Nanobody mutations against a nematode cystatin domain

The surface covered by the binder was a stretch of β-strands and adjoining loops on a cystatin domain-containing protein from Acrobeloides nanus. It offered a mixture of aliphatic, aromatic, polar and charged side chains. The target sequence, which may be one domain of the protein, was: MNKRLYALFLFSVFCWYNIFVSGQCSLPGGICNQDPNSTEFQNVLKLALDEFNTKEQKNCDCLYETISVSNVSSQVVAGLLWRFEAVVAPNCDKGVQPQAYNFTVWIKVNGEAPEITWTPA

The binder was a 118-residue nanobody that started as: QVQLVESGGGLVQPGGSLRLSCVDSRSIASVDFQNWYRQAPGKERELVAALVSGGRTEYADSVKGRFTISRDNAKNTVYLQMRDLKPEDTAVYYCNLGNKWDPDYNPWGQGTQVTVSS

Structure prediction before any mutation:
């Protein structure tokens, strides 16, 4: 709790509503840790996995699915920038080792398509 | 250690112009977005302008058509050109840089005061 008071003196940045848990994410430009189980993040994850499968799927009817998701954060920067790590594996070949990727999903304003990128972790 | 220095603020009459500068002492090769925020007395900080990798810009509705964000990579400098300034533009202006991949790289400057008064 003490770090939130210090962050306020440093003009920390906003996440979209008042903070009872994380003091820095209430200001625009702030980085806000997010619950991976929230409905908002789950919608973001679906967008990321759909794009990932469009680009990376090699076998027909074999989808990559998440094994785990961690380090979820958001930041208000001309839209909403999501960052997270996901461990993924194809659902049709249980012998394939799970692979970790860092994802970014940039939800833009005014109806533009999200910008979705990933790189091996 | 990361250092951002804002400059170019000052006192200006309504209708005037100022150009703010934000200089990064380090290379900006790993920076994906550059933002200008402002905070008026008694108000919360707000995003004013953003420039992202690939050249896309975004502006708050209150400044569209009057403010322009730009970048000079050779000088590691981000600019905010402000025209047709109004009293409601009076605020401390802050520059912020960031990287899509590394949330720990999020440097802020100390701010520069802009005062619009007749």
């Amino acid at each position: 709790m003490n770090k939130r008071l210090y962050a306020l003196f440093l003009f920390s940045v906003f996440c979209w509503y008042n903070i009872f848990v994380s003091g820095q994410c209430s200001l625009p430009g702030g980085i806000c840790n997010q619950d991976p189980n929230s409905t908002e993040f789950q919608n973001v994850l679906k967008l990321a996995l759909d794009e990932f499968n469009t680009k990376e799927q090699k076998n027909c009817d074999c989808l990559y699915e998440t094994i785990s998701v961690s380090n979820v954060s958001s930041q208000v920067v001309a839209g909403l920038l999501w960052r997270f790590e996901a461990v993924v594996a194809p659902n049709c070949d249980k012998g394939v080792q799970p692979q970790a990727y860092n994802f970014t999903v940039w939800i833009k304003v005014n109806g533009e398509a999200p910008e979705i990128t990933w790189t091996p972790a | 250690q990361v250092q951002l220095v804002e400059s170019g603020g000052g006192l200006v009459q309504p209708g005037g112009s100022l150009r703010l500068s934000c200089v990064d002492s380090r290379s900006i090769a790993s920076v994906d977005f550059q933002n200008w925020y402002r905070q008026a007395p008694g108000k919360e900080r707000e995003l004013v302008a953003a420039l992202v990798s690939g050249g896309r810009t975004e502006y708050a509705d209150s400044v569209k058509g009057r403010f322009t964000i730009s970048r000079d990579n050779a000088k590691n400098t981000v600019y905010l050109q402000m025209r047709d300034l109004k009293p409601e533009d009076t605020a401390v202006y802050y520059c912020n840089l960031g990287n899509k991949w590394d949330p720990d790289y999020n440097p802020w400057g100390q701010g520069t005061q802009v005062t619009v008064s007749s």

All structures and outcomes here were computed, and none was tested in the laboratory. Residues are numbered sequentially along each chain, not by an antibody scheme. Each design was made from, and compared with, the best one so far, called the parent sequence.

1. The first design put serine in place of the binder's Glu58, in CDR2, and isoleucine in place of Pro103, in CDR3. The starting nanobody had no reliable placement on the target, so neither old residue had known partners. The calculation rated the pair about level with the parent sequence, which was retained. Ser58 found no lasting contact, and Ile103 only grazed the target's Ile31 and Arg83.

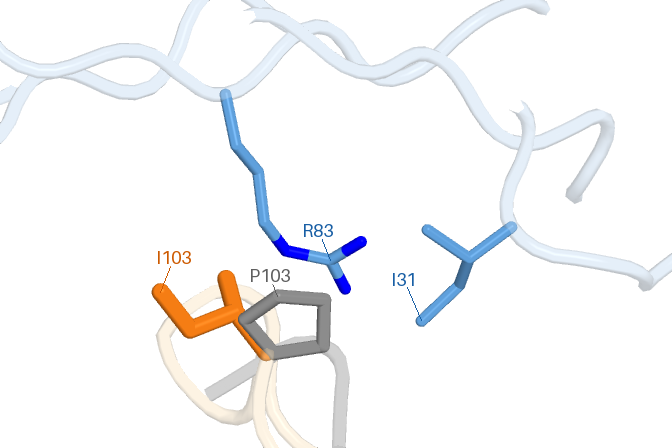
Isoleucine in place of Pro103 with target Ile31 and Arg83, showing the old side chain in gray, the new one in orange and target residues in blue. The close-ups each come from a single predicted structure, whose polar contacts are dashed; the description keeps to bonds found in a majority of the models.

2. Isoleucine in place of the binder's Pro103 was next tried alone, again with no known contacts to lose. It was neither favored nor disfavored, and the parent sequence stayed. The nanobody still lacked a dependable binding mode.

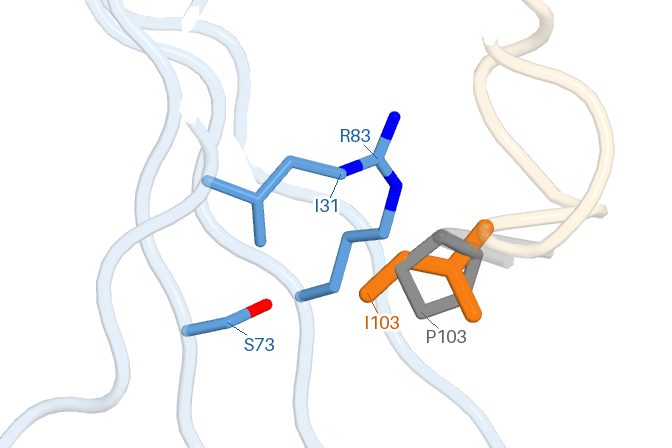
Isoleucine in place of Pro103, with target Ile31, Ser73 and Arg83.

3. This design had glutamine in place of the binder's Phe33, a CDR1 residue with no assignable partners. The calculation disfavored it. Losing an aromatic ring may have mattered, but with neither version docked convincingly, no contacts could explain the result.

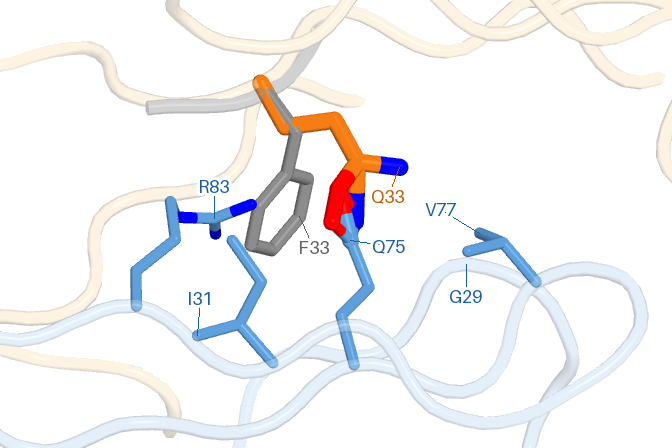
Glutamine in place of Phe33, with the old binder laid onto the new pose and target Ile31, Gln75, Val77 and Arg83 among the residues drawn.

4. Tyrosine in place of the binder's Phe33 came with arginine in place of Asn35, both in CDR1 and neither with established contacts. The combination was disfavored and dropped. Its placement remained uncertain, and the cost could not be assigned to either mutation.

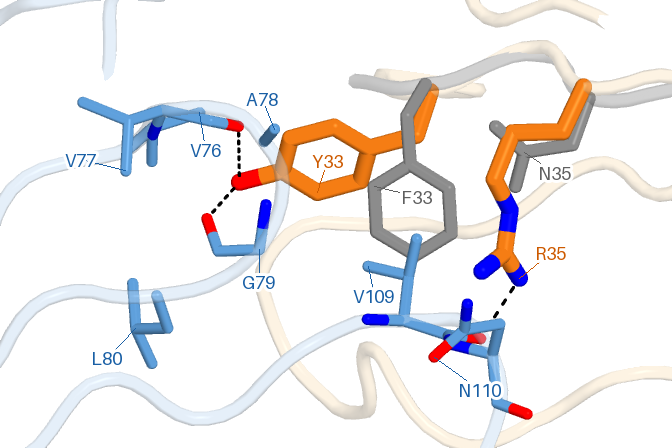
Tyrosine in place of Phe33 and arginine in place of Asn35, with the old binder laid onto the new pose, near target Val76 to Leu80, Val109 and Asn110.

5. Tyrosine in place of the binder's Phe33 was then paired with isoleucine in place of Gly98, in CDR3, where the partners were likewise unknown. The calculation strongly favored this design, and it became the parent sequence. The nanobody now had a defined position, with Tyr33 resting against the target's Leu81 and Trp106, and Ile98 against the target's Gln75. The ring suited those hydrophobic neighbors, while isoleucine added surface and probably stiffened a loop that glycine had left flexible. Neither mutation was tried alone, so the credit belonged to the pair.

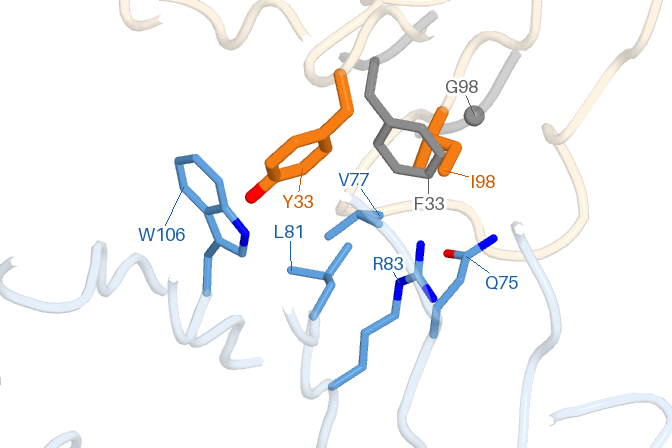
Tyrosine in place of Phe33 and isoleucine in place of Gly98, with target Gln75, Val77, Leu81, Arg83 and Trp106.

6. Two CDR3 neighbors changed together, with methionine in place of the binder's Lys100 and histidine in place of Trp101. The lysine had lain against target Thr104 and Thr117, hydrogen bonding to Thr117 and, through the backbone, to target Arg83. The tryptophan had spread across the target's Asn102 to Thr104 and Thr117 to Thr119. This design was strongly disfavored, and the defined binding mode disappeared. Methionine lacks lysine's amino group and histidine covers much less area than tryptophan, so either loss could have been responsible.

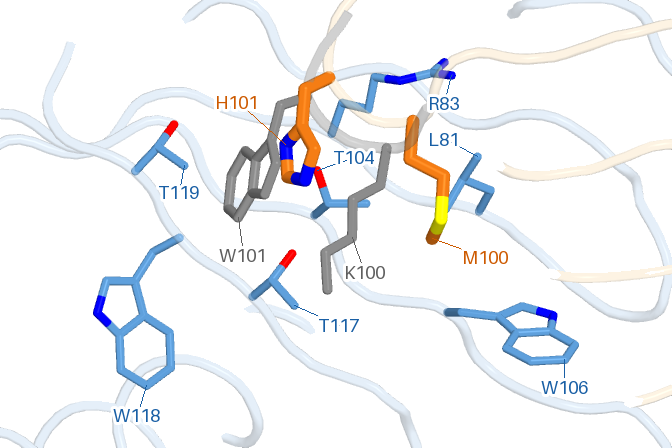
Methionine in place of Lys100 and histidine in place of Trp101, with target residues including Arg83, Thr104 and Thr117 to Thr119.

7. Isoleucine in place of the binder's Pro103 returned on the current parent sequence, where the proline leaned on target Arg83. This time the calculation favored it, and it was carried forward. Ile103 reached the target's Ile31 as well as Arg83, plausibly extending the hydrophobic contact. Elsewhere, the binder's Tyr37 and Arg45 gained hydrogen bonds to the target backbone at Gly29 and Pro28, respectively, and binder Trp108 met Gly29. Arg45 gave up its packing against Pro28, while binder Glu58 and Asn106 lost their respective hydrogen bonds to target Asn110 and Gly29. A mutation that had been neutral in design 2 apparently needed an established interface before it could help.

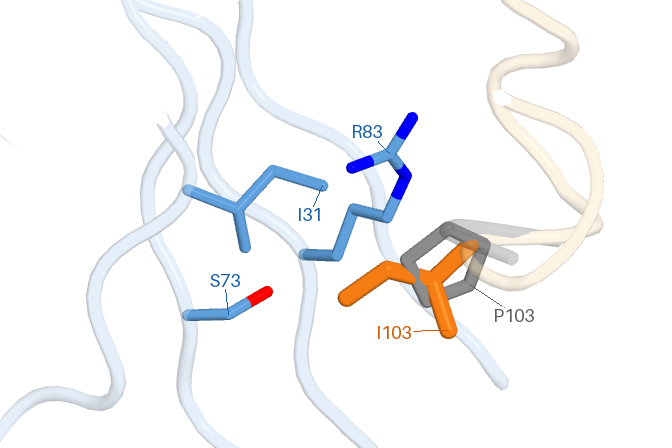
Isoleucine in place of Pro103, beside target Ile31, Ser73 and Arg83.

8. In CDR2, methionine went in place of the binder's Val52, which had touched target Trp106. The mutation was favored by the calculation and joined the parent sequence. Met52 kept that contact and also reached the target's Val77 and Ala78, suggesting that a longer, flexible side chain filled this nonpolar patch better. The binder's Tyr33 left Trp106, but it and Ser53 now hydrogen bonded to target Glu115, with which binder Lys100 formed a salt bridge. Some of the benefit may have come from this polar network.

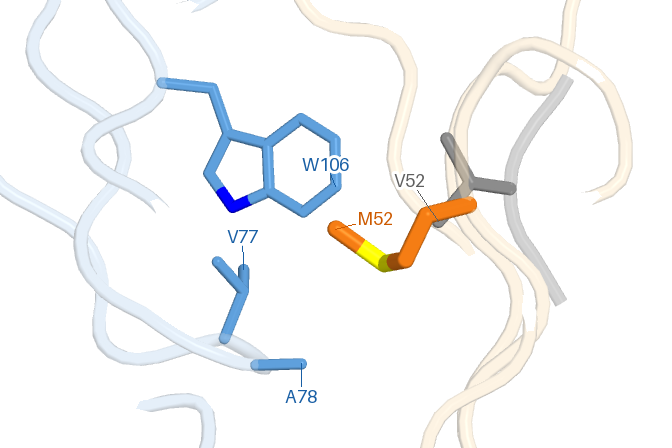
Methionine in place of Val52, with target Val77, Ala78 and Trp106.

9. The next design carried tyrosine in place of the binder's Asn106, a CDR3 residue that sat against target Ile31 and hydrogen bonded to target Gln75. The calculation disfavored it heavily, and no reliable complex emerged. The ring was probably too large for a site that had accommodated a short amide.

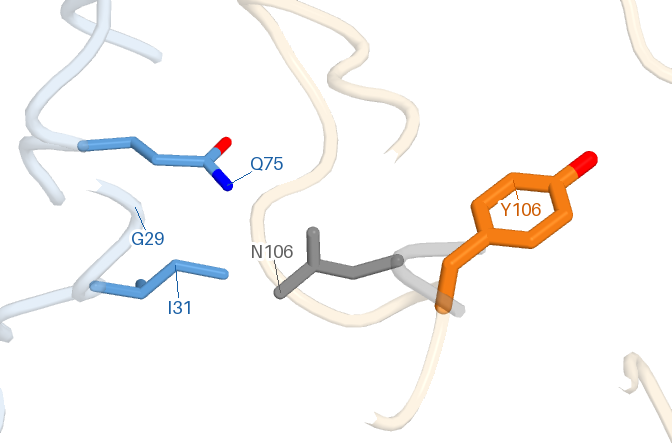
Tyrosine in place of Asn106, laid onto the earlier design's pose, with target Gly29, Ile31 and Gln75.

10. Glutamine in place of the binder's Lys100 was combined with leucine in place of Ile103. The lysine had engaged target Arg83, Thr104, Thr117 and Glu115, and the isoleucine target Ile31 and Arg83. The pair was strongly disfavored and left the nanobody without a settled position. Neutral glutamine could not preserve the salt bridge to Glu115, although leucine's different branching may also have contributed.

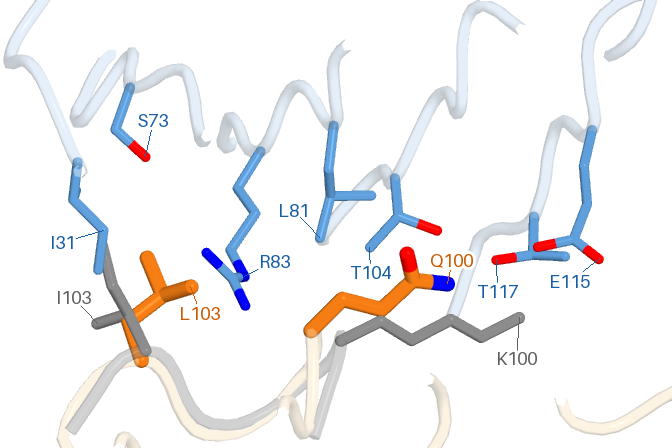
Glutamine in place of Lys100 and leucine in place of Ile103, laid onto the earlier design's pose, with target residues including Ile31, Arg83, Glu115 and Thr117.

11. Glutamine in place of the binder's Asn106 lengthened by one carbon the side chain that met target Ile31 and Gln75. The calculation disfavored this by a wide margin. Yet Gln106 kept both the packing and the hydrogen bond, and binder Tyr37 added contact with target Gly29 and a hydrogen bond to the backbone of target Val76. The contacts did not explain the drop, though together with design 9 it hinted at little tolerance for a larger residue.

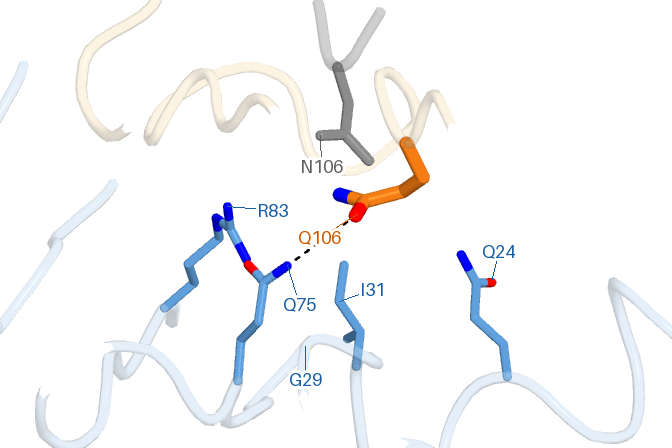
Glutamine in place of Asn106, with target Gln24, Gly29, Ile31, Gln75 and Arg83.

12. At the base of CDR3, phenylalanine was put in place of the binder's Asn96, which had only brushed target Gln75. This design was strongly disfavored, and its docking became uncertain. A bulky ring may have crowded the interface or disturbed the loop, so light contact did not necessarily mean spare room.

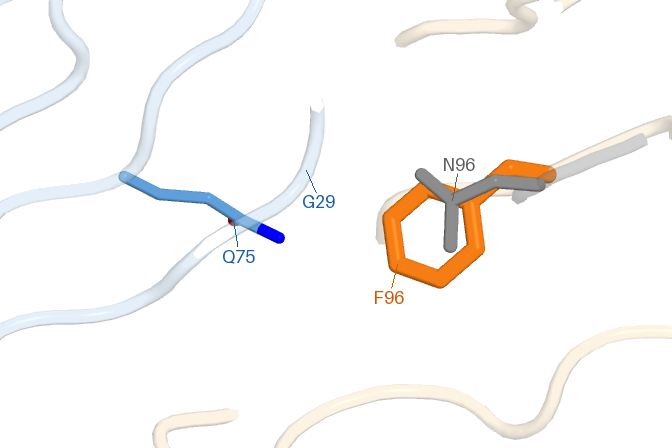
Phenylalanine in place of Asn96, with target Gly29 and Gln75.

13. Tryptophan in place of the binder's Ser53 altered a CDR2 residue that hydrogen bonded to target Glu115. The calculation came out heavily against it and gave no trustworthy placement. The mutation removed a small hydroxyl partner for the carboxylate and probably crowded the surrounding polar network.

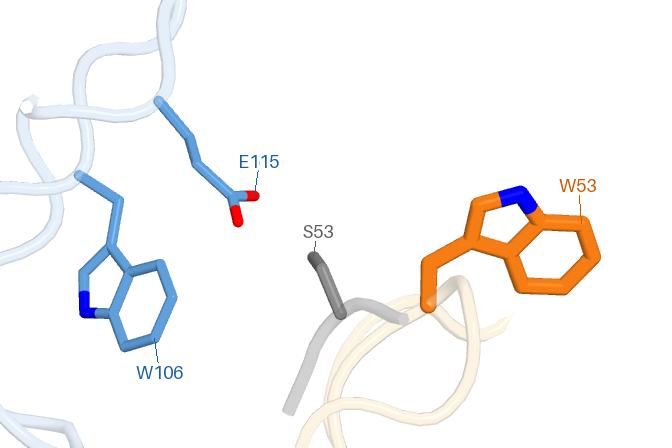
Tryptophan in place of Ser53, with target Trp106 and Glu115.

14. This design had tyrosine in place of the binder's Arg56, in CDR2, and aspartate in place of Ile103. The arginine had lain on target Trp106 and formed a salt bridge with target Glu112, despite the nearby positive charge of target Lys108. The isoleucine had touched target Ile31 and Arg83. The calculation disfavored the pair. Tyr56 kept the Trp106 contact and shed the repulsion but lost the salt bridge, while Asp103 touched Arg83 without forming a salt bridge and lost Ile31. Either loss could have accounted for the decline.

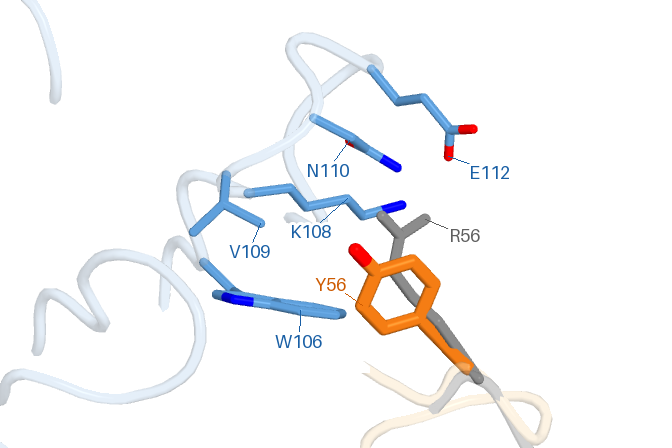
Tyrosine in place of Arg56, with target Trp106, Lys108, Val109, Asn110 and Glu112.

15. Valine in place of the binder's Ile103 shortened the side chain lying against target Ile31 and Arg83. It was disfavored by the calculation. Val103 retained both partners, and binder Tyr37 gained contact with target Gly29, so no lost contact explained the result. The smaller residue may simply have filled the space less completely.

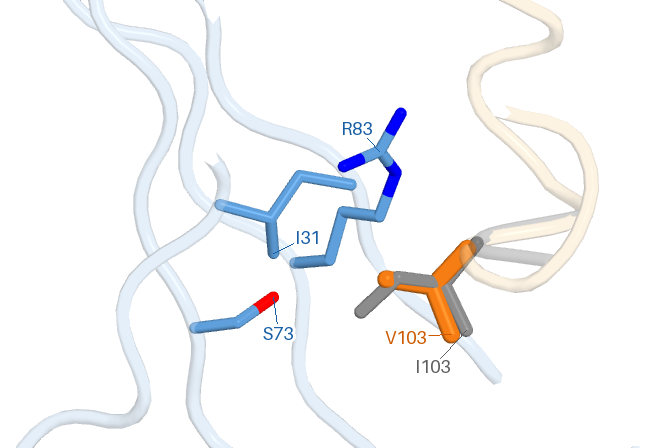
Valine in place of Ile103, with the old binder laid onto the new pose and target Ile31, Ser73 and Arg83 drawn.

16. Threonine went in place of the binder's Lys100, which had contacted target Arg83, Thr104 and Thr117 and paired with target Glu115. The calculation strongly disfavored it, and the binding mode was no longer defined. As the only mutation of Lys100 made alone, it showed that replacing this residue was enough to upset the predicted complex. Threonine has neither lysine's reach nor its charge, and the absence of that charge was also common to designs 6 and 10.

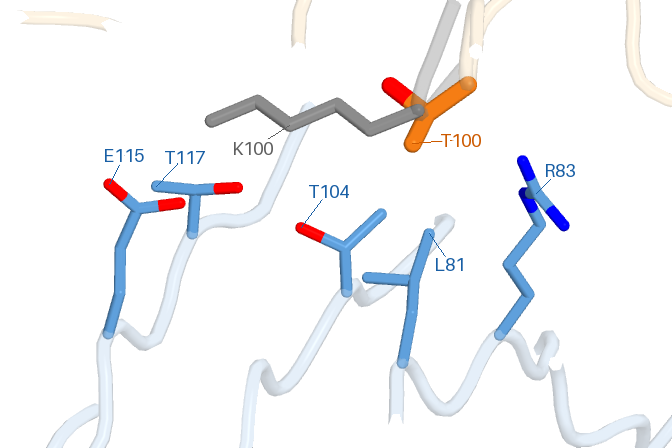
Threonine in place of Lys100, laid onto the earlier design's pose, with target Leu81, Arg83, Thr104, Glu115 and Thr117.

Design 8 was the best overall, strongly favored over the start and with a confidently predicted interface. It carried Tyr33, Met52, Ile98 and Ile103, and its sequence was: QVQLVESGGGLVQPGGSLRLSCVDSRSIASVDYQNWYRQAPGKERELVAALMSGGRTEYADSVKGRFTISRDNAKNTVYLQMRDLKPEDTAVYYCNLINKWDIDYNPWGQGTQVTVSS

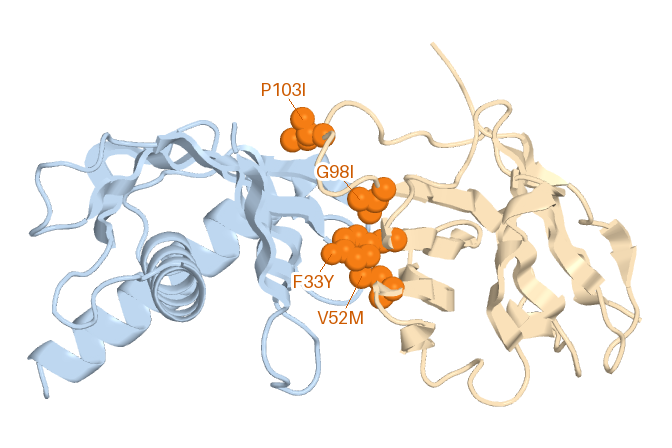
The whole final complex, with the target in pale blue, the binder in pale orange and side chains that differ from the start as orange spheres.

Against this target, the predictions favored hydrophobic coverage of the strands. On the binder, that meant methionine at 52 for target Val77, Ala78 and Trp106, and isoleucine at 103 for target Ile31 and Arg83. Tyr33 by target Leu81 and Ile98 by target Gln75 were favored as a pair. Binder Trp101 covered the strands around target Thr104 and Thr117, though its contribution was never isolated.

The favored polar contacts centered on target Glu115, which met the binder's long, positive Lys100 and the hydroxyls of Tyr33 and Ser53. Binder Arg56 paired with target Glu112, the short amide of binder Asn106 bonded to target Gln75, and framework Tyr37 and Arg45 held the target backbone at Gly29 and Pro28. The calculations argued against removing the binder's Lys100, shortening Ile103, enlarging Asn106, or placing bulky aromatic residues at binder positions 53 and 96.